Target, a bacterial toxin: MKPFHWNPTKNQQLITQRGLSFDEIVQAIAQGQLLDVIEHPNTEQYSHQKIFIVKIKDYVYLVPFVENESEIFLKTIIPSRKMKKKYLGG

Starting design, a 90-residue minibinder: DSRLRDLLDFYSGNKNLTEIDKEIKRMLRNFVERFLRAMREGKSKEEVKRILDEFRREVEEKKEKYKNPNLSRFLDLFLIVAEDVYDEYQ

In silico complex, binder last:
């Protein structure tokens, strides 16, 4: 697994505003809670840009990221109740 | 609300967009601006829903026009997040 990185300022904003950190996302992925990976619409030009769909407790999160040869860079964390219904039935 | 702007920023990548990418970006940007402005201005939930319903029709039109599975999945995801934001509007 390539190492995960992120912007520390963005991480703090997410903690303050959305109650979740990139550290918690990485932990959830390591624990097998990655539900899906969604590709960018233009894969010929943006194949390195994707979205993790991650479960944490009773919620589902969209985590846009960029991947290169060396690392995975996490961009943001978007909580979604309707994605919870889509992926978890509920 | 930053969730929709985060997705818009992810989609654009701010680089060499194709003409189709530019068309989709314009549609998404126009929706986000109209949708969030109506909420800031305190418009009724019914008025905001009409903006969302118009966007849903536009999404279906683009899905049919381009028949691109990755684009369709992304547009559906964008719409799902928009519906989350709508449900949270008073």
């Amino acid at each position: 697994m390539k190492p995960f990185h992120w912007n520390p300022t963005k991480n703090q904003q997410l903690i303050t505003q959305r109650g979740l950190s990139f550290d918690e996302i990485v932990q959830a992925i390591a624990q097998g809670q990655l539900l899906d990976v969604i590709e960018h619409p233009n894969t010929e030009q943006y194949s390195h840009q994707k979205i993790f769909i991650v479960k944490i407790k009773d919620y589902v999160y969209l985590v846009p990221f960029v991947e290169n040869e060396s690392e995975i860079f996490l961009k943001t964390i978007i909580p979604s109740r309707k994605m919870k219904k889509k992926y978890l039935g509920g | 609300d930053s969730r929709l702007r985060d997705l818009l920023d992810f989609y654009s990548g701010n680089k060499n967009l194709t003409e189709i990418d530019k068309e989709i970006k314009r549609m998404l940007r126009n929706f986000v601006e109209r949708f969030l402005r109506a909420m800031r201005e305190g418009k009724s939930k019914e008025e905001v829903k009409r903006i969302l319903d118009e966007f849903r029709r536009e999404v279906e039109e683009k899905k049919e026009k381009y028949k691109n599975p990755n684009l369709s999945r992304f547009l559906d995801l964008f719409l799902i997040v928009a519906e989350d934001v709508y449900d949270e509007y008073q």

The site spanned the target's strands around Ile51 and Leu62, a loop carrying His40, Pro41 and Asn42, and the stretch from Thr76 to Met83, with the basic Lys10, Arg18 and Lys82 nearby. The binder met it mainly through its first and fourth helices. Every structure and binding effect described here was computed, and none was measured.

The first design, Ser2→Gln/Glu83→Asp, was predicted to be neutral. Binder Ser2 had hydrogen-bonded to target Arg18, which the glutamine only grazed, while the shorter acid at position 83 still lay against target Lys82. Binder Asp6 also lost its salt bridge to target Lys10. With no net gain, the starting sequence remained the working design.

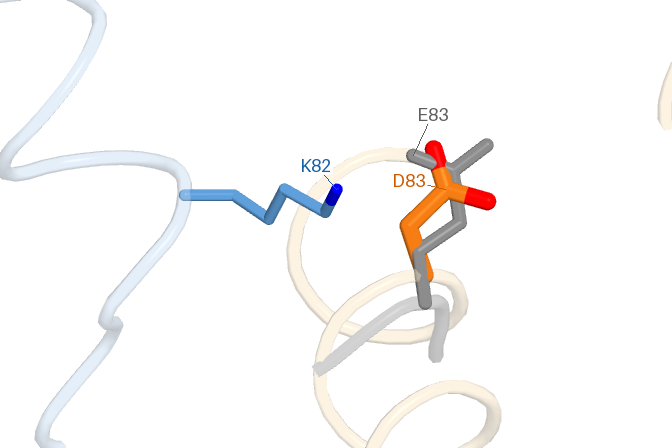
Glu83→Asp beside target Lys82, with the old side chain in gray, the new one in orange and target residues in blue. Each close-up shows one of several predicted models, with close polar atoms joined by dashes; the discussion ignores those that don't recur across predictions.

Thr18→Val came out behind in the prediction. Both side chains at this binder loop position only brushed target Asn42 and Gln45, so the contacts did not explain the result. Valine resembles threonine in shape but lacks its hydroxyl, and the spot may prefer a polar group.

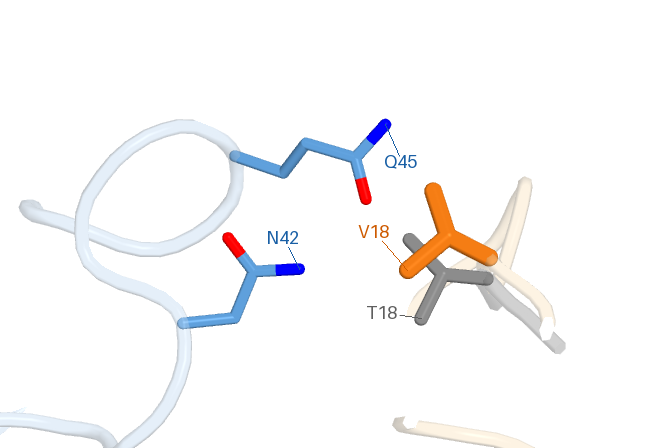
Thr18→Val with target Asn42 and Gln45.

Leu7→His/Asp87→Glu was predicted to diminish binding sharply, and no reliable bound arrangement emerged. Binder Leu7 had rested on target Ile78, and binder Asp87 had formed a salt bridge with target Lys82. Putting polar histidine into a hydrophobic contact seems more disruptive than lengthening an acid, but the two mutations were not separated.

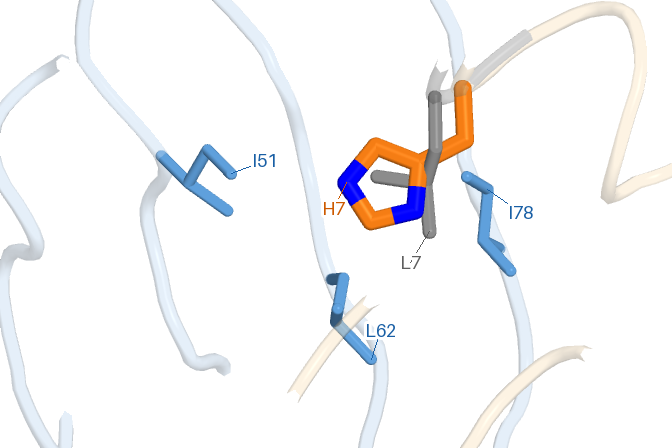
Leu7→His with target Ile51, Leu62 and Ile78.

Asp87→Trp was computed to be unfavorable. The indole lay against target Arg81, giving up the aspartate's salt bridge to target Lys82. Binder Glu83 picked up a bridge to that lysine, apparently without making up for the missing charge.

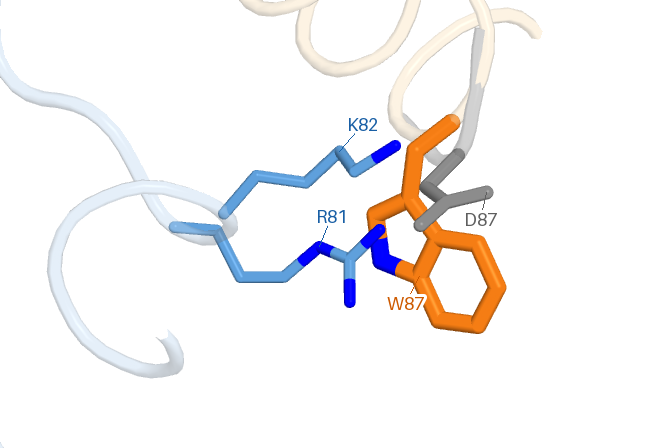
Asp87→Trp with target Arg81 and Lys82.

With Lys15→Gly, the design was superior by the score and became the working design. The lysine, in the loop after the binder's first helix, had made no lasting contact, whereas the glycine backbone hydrogen-bonded to target Tyr46. Binder Phe10 gained a backbone hydrogen bond to target Gln49 and binder Asp21 settled against target Asn42, although binder Asp6 lost its bridge to target Lys10. Glycine's conformational freedom may have let the loop fit more closely.

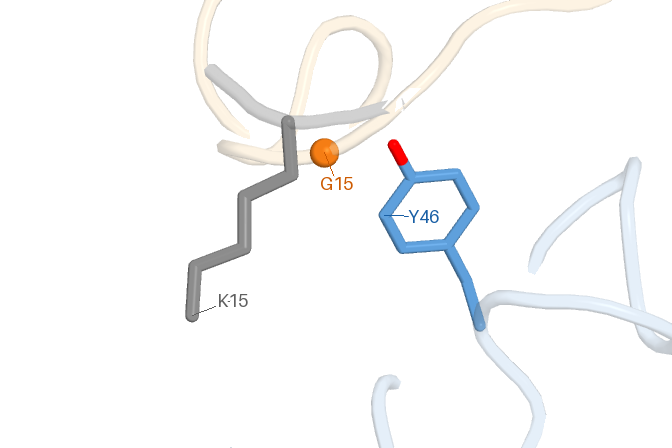
Lys15→Gly with target Tyr46.

For Asp84→Trp, the prediction was strongly deleterious. This aspartate in the binder's fourth helix had hydrogen-bonded to target Ser80 and to the backbone of target Arg81 and Lys82. Tryptophan touched target Leu62, Ser80 and Arg81 but kept none of those bonds, and contacts from binder Asp6, Phe10 and Phe74 were lost too. A small carboxylate suits exposed backbone amides at the start of a helix, and the bulky ring probably could not replace it.

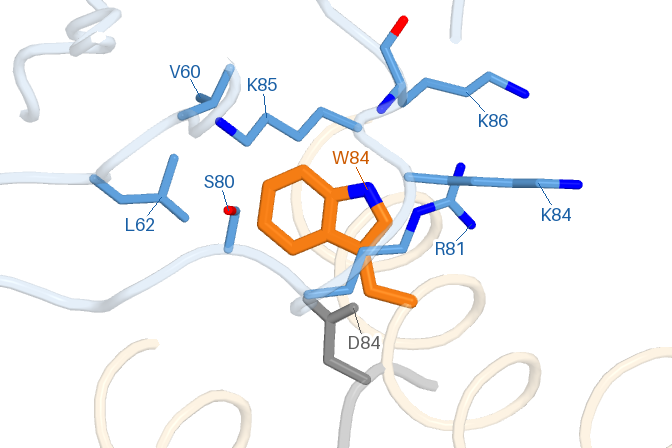
Asp84→Trp with target Val60, Leu62, Ser80, Arg81, Lys84, Lys85 and Lys86.

Asp6→Glu was predicted to boost binding and was carried forward. In the working design, the aspartate had bridged only to target Arg18. Glutamate paired with both Lys10 and Arg18 of the target and kept the hydrogen bond to target Thr76, while giving up contact with target Ile78. The extra methylene plausibly brought both positive charges within easier reach.

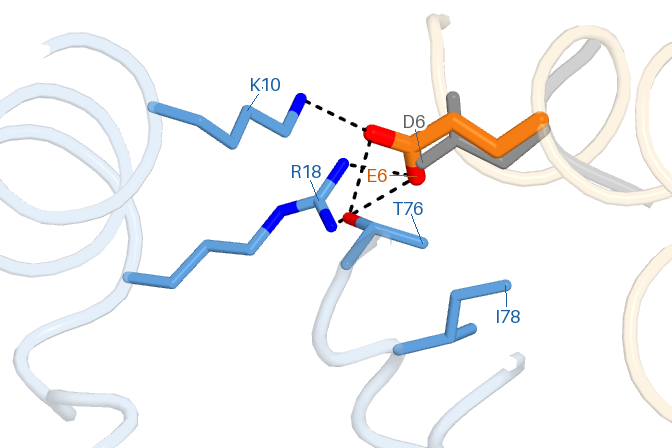
Asp6→Glu with target Lys10, Arg18, Thr76 and Ile78.

Glu6→His/Leu71→Tyr fell far behind in the prediction. Histidine still touched target Thr76 but lost the hydrogen bond to it and both salt bridges. Tyrosine, like the leucine before it, rested on target Pro41, and binder Arg73 gained a bridge to target Asp36. The missing acid was the likelier cause, though the tyrosine was never tested alone.

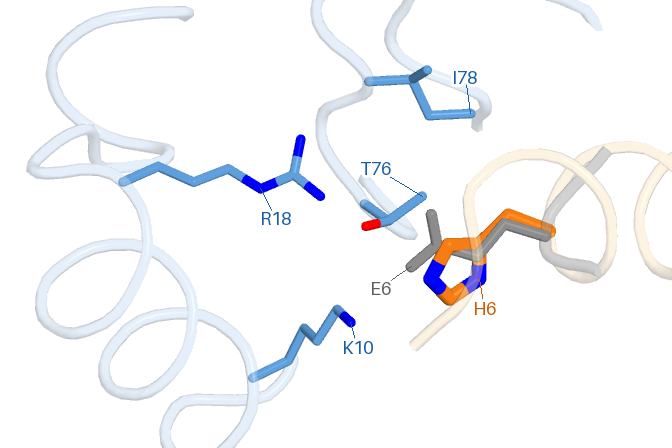
Glu6→His with target Lys10, Arg18, Thr76 and Ile78.

Thr18→Asn was computed to be favorable and joined the working design. The asparagine itself only skimmed target Asn42 and Gln45, but the loop's other contacts shifted. Binder Asn14 gained a hydrogen bond to target Tyr46, and binder Asn16 a backbone hydrogen bond to target Gln45, while binder Gly15 and Leu17 lost their contacts with that tyrosine. Taken with the valine result, this suggested that a polar residue here helps indirectly, by shaping the loop.

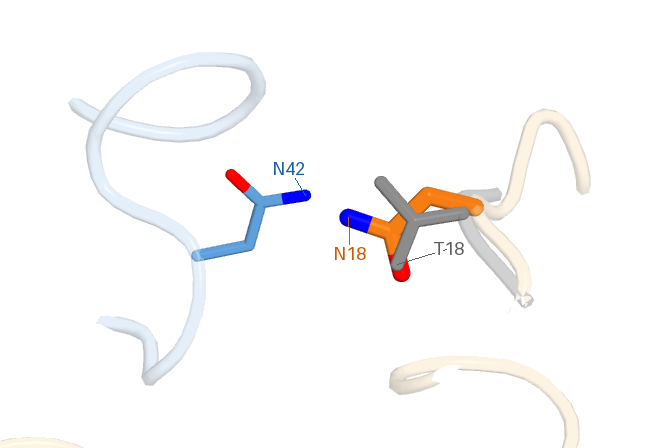
Thr18→Asn with target Asn42.

The Ser12→Arg design was inferior by the score. The serine, late in the binder's first helix, had lightly touched target Tyr46, and the arginine found no stable partner. Binder Leu17 returned to the tyrosine, but hydrogen bonds from binder Asn14 to target Tyr46 and from binder Asn70 to target Glu39 disappeared. The larger side chain may have unsettled the adjoining loop.

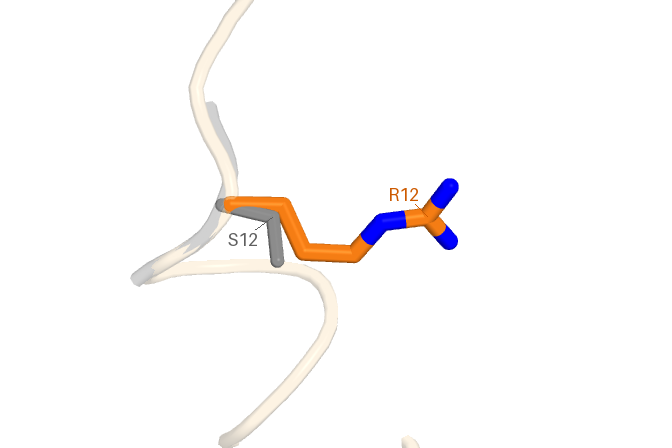
Ser12→Arg, with no target residue near enough to be drawn.

Ile20→Met was predicted to be deleterious. The isoleucine in the binder's second helix had made no consistent target contact, and methionine only just reached target Pro41. Binder Phe10 and Leu17 gained contacts with target Pro64 and Tyr46, respectively, while the bond from binder Asn14 was lost. These mixed changes offered no clear explanation.

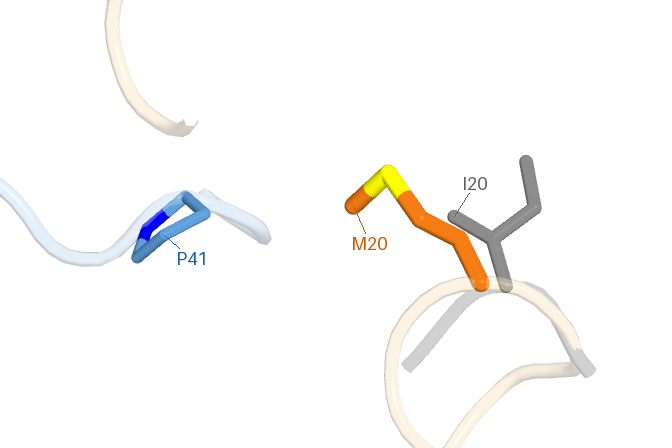
Ile20→Met with target Pro41.

Tyr11→Leu was computed to be highly unfavorable. The binder's tyrosine had lain against both His40 and Pro41 of the target. Leucine kept the backbone hydrogen bond to His40 and the contact with Pro41, but no longer covered the histidine. Binder Asn14 and Asn70 also lost their hydrogen bonds, although new ones formed from the backbone of binder Phe10 and Ser12. A flat aromatic ring probably fits these two target rings better than a branched aliphatic chain does.

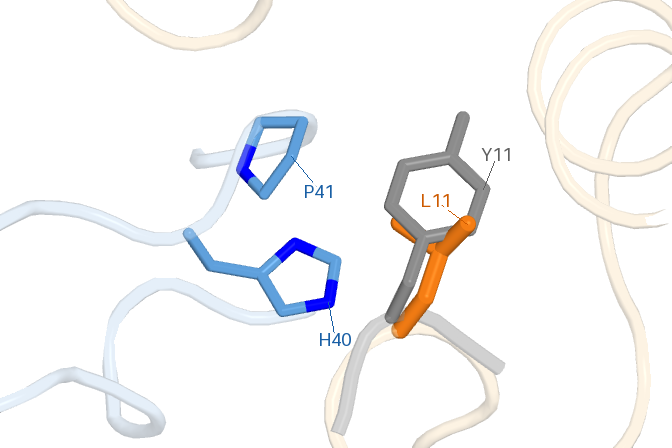
Tyr11→Leu with target His40 and Pro41.

Ser12→Thr was predicted to diminish binding. Threonine grazed target Tyr46 just as serine had, but binder Asn14 and Asn16 lost their hydrogen bonds to target Tyr46 and Gln45. Since arginine had also fared worse, the nearby loop may need a very small residue here.

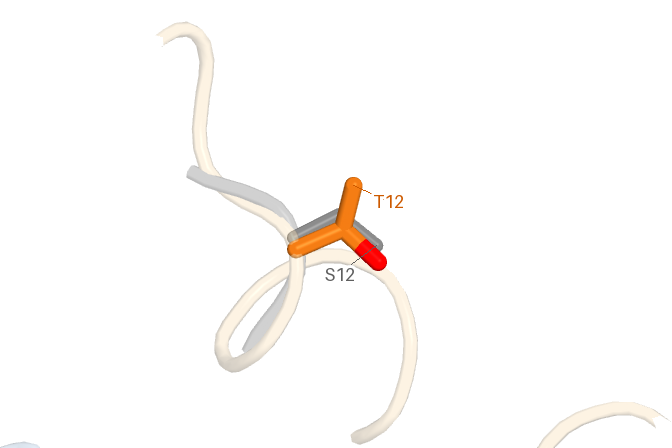
Ser12→Thr, with no target residue close enough to be shown.

By the score, Tyr11→Ser/Arg73→Glu was markedly inferior. Serine retained only the backbone hydrogen bond to target His40, leaving no side-chain packing on that residue or on target Pro41. Binder Arg73 had formed a salt bridge with target Asp36, and glutamate, though it touched target Ile38, put a like charge beside that acid. Both changes looked harmful. The leucine result had already pointed to the tyrosine's importance, but the cost of the charge reversal was not isolated.

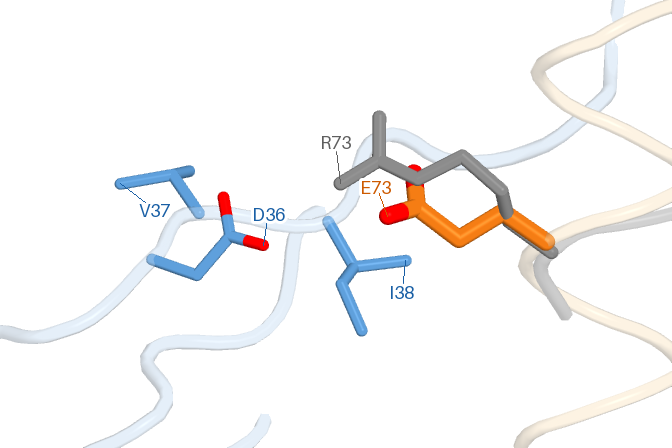
Arg73→Glu with target Asp36, Val37 and Ile38.

Leu36→Lys/Ile80→Ala came out ahead in the prediction, and both mutations were kept. Binder position 36 had no persistent target contact before or after, and alanine still met target Lys82 and Met83, as isoleucine had. Binder Leu77 shifted from target Ile38 to Ile51, binder Asp84 gained packing against target Arg81, and binder Leu17 regained target Tyr46, while binder Asn70 lost its bond to target Glu39. The smaller residue may have let the fourth helix sit more snugly, but neither mutation could be credited alone.

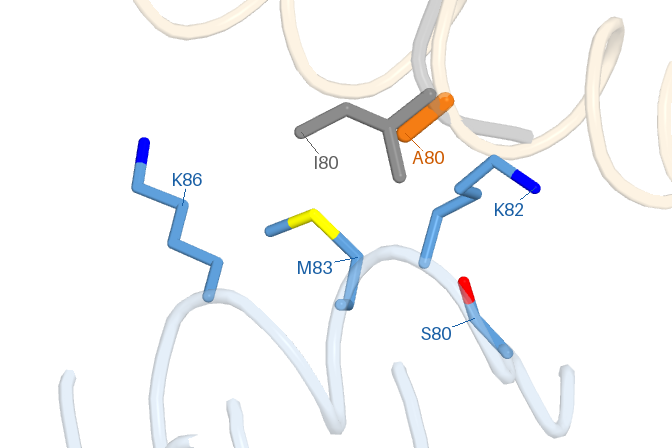
Ile80→Ala with target Ser80, Lys82, Met83 and Lys86.

Gly15→Met/Asp87→Trp was computed to be unfavorable. Methionine made fuller contact with target Tyr46 than glycine had. Tryptophan again leaned on target Arg81, this time at the cost of salt bridges to both Arg81 and Lys82, and binder Asp84 lost its packing against that lysine. Because the tryptophan had been detrimental alone in an earlier background, it probably contributed here, leaving the methionine's effect uncertain.

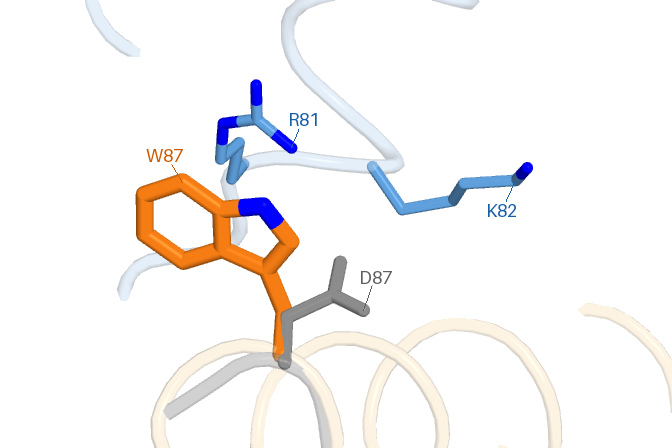
Asp87→Trp with target Arg81 and Lys82.

The best design overall carried Asp6→Glu/Lys15→Gly/Thr18→Asn/Leu36→Lys/Ile80→Ala. It was far superior to the start by the score, and its interface was predicted with confidence.

Final design: DSRLRELLDFYSGNGNLNEIDKEIKRMLRNFVERFKRAMREGKSKEEVKRILDEFRREVEEKKEKYKNPNLSRFLDLFLAVAEDVYDEYQ

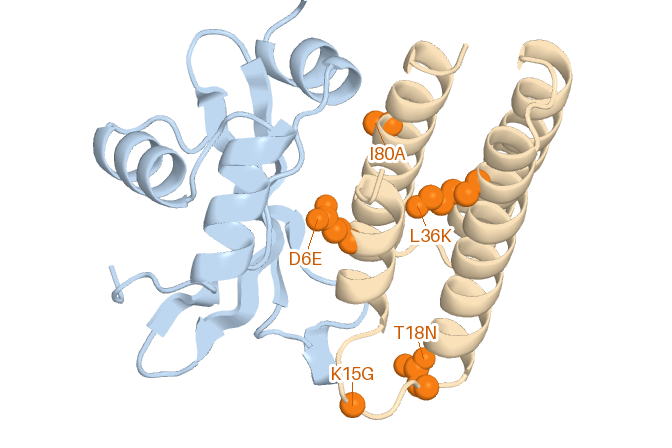
The final complex, with the target in pale blue, the binder in pale orange and the side chains that differ from the start as orange spheres.

The predictions favored a binder with acids on either side of a hydrophobic center. Binder position 6 did best as glutamate, reaching target Lys10, Arg18 and Thr76. Aspartate at binder position 84 bonded to target Ser80 and the backbone that follows it, and aspartate at 87 paired with target Arg81 and Lys82. In the center, an aromatic residue at binder position 11 was favored over target His40 and Pro41. Binder Leu7 and Val81 covered target Ile78, and binder Phe10, Phe74 and Leu77 gathered around target Ile51, although none of these five was mutated on its own. Binder Arg73 supplied a complementary charge for target Asp36.

Near target Gln45 and Tyr46, the predictions preferred small or polar binder residues: serine at 12, glycine at 15 and asparagine at 18. Alanine sufficed at binder position 80, in company with lysine at 36. The predictions argued against trading the interface acids for bulky rings, removing the ring at position 11 or enlarging position 12 and, less certainly, against placing a polar residue on target Ile78 or an acid beside target Asp36.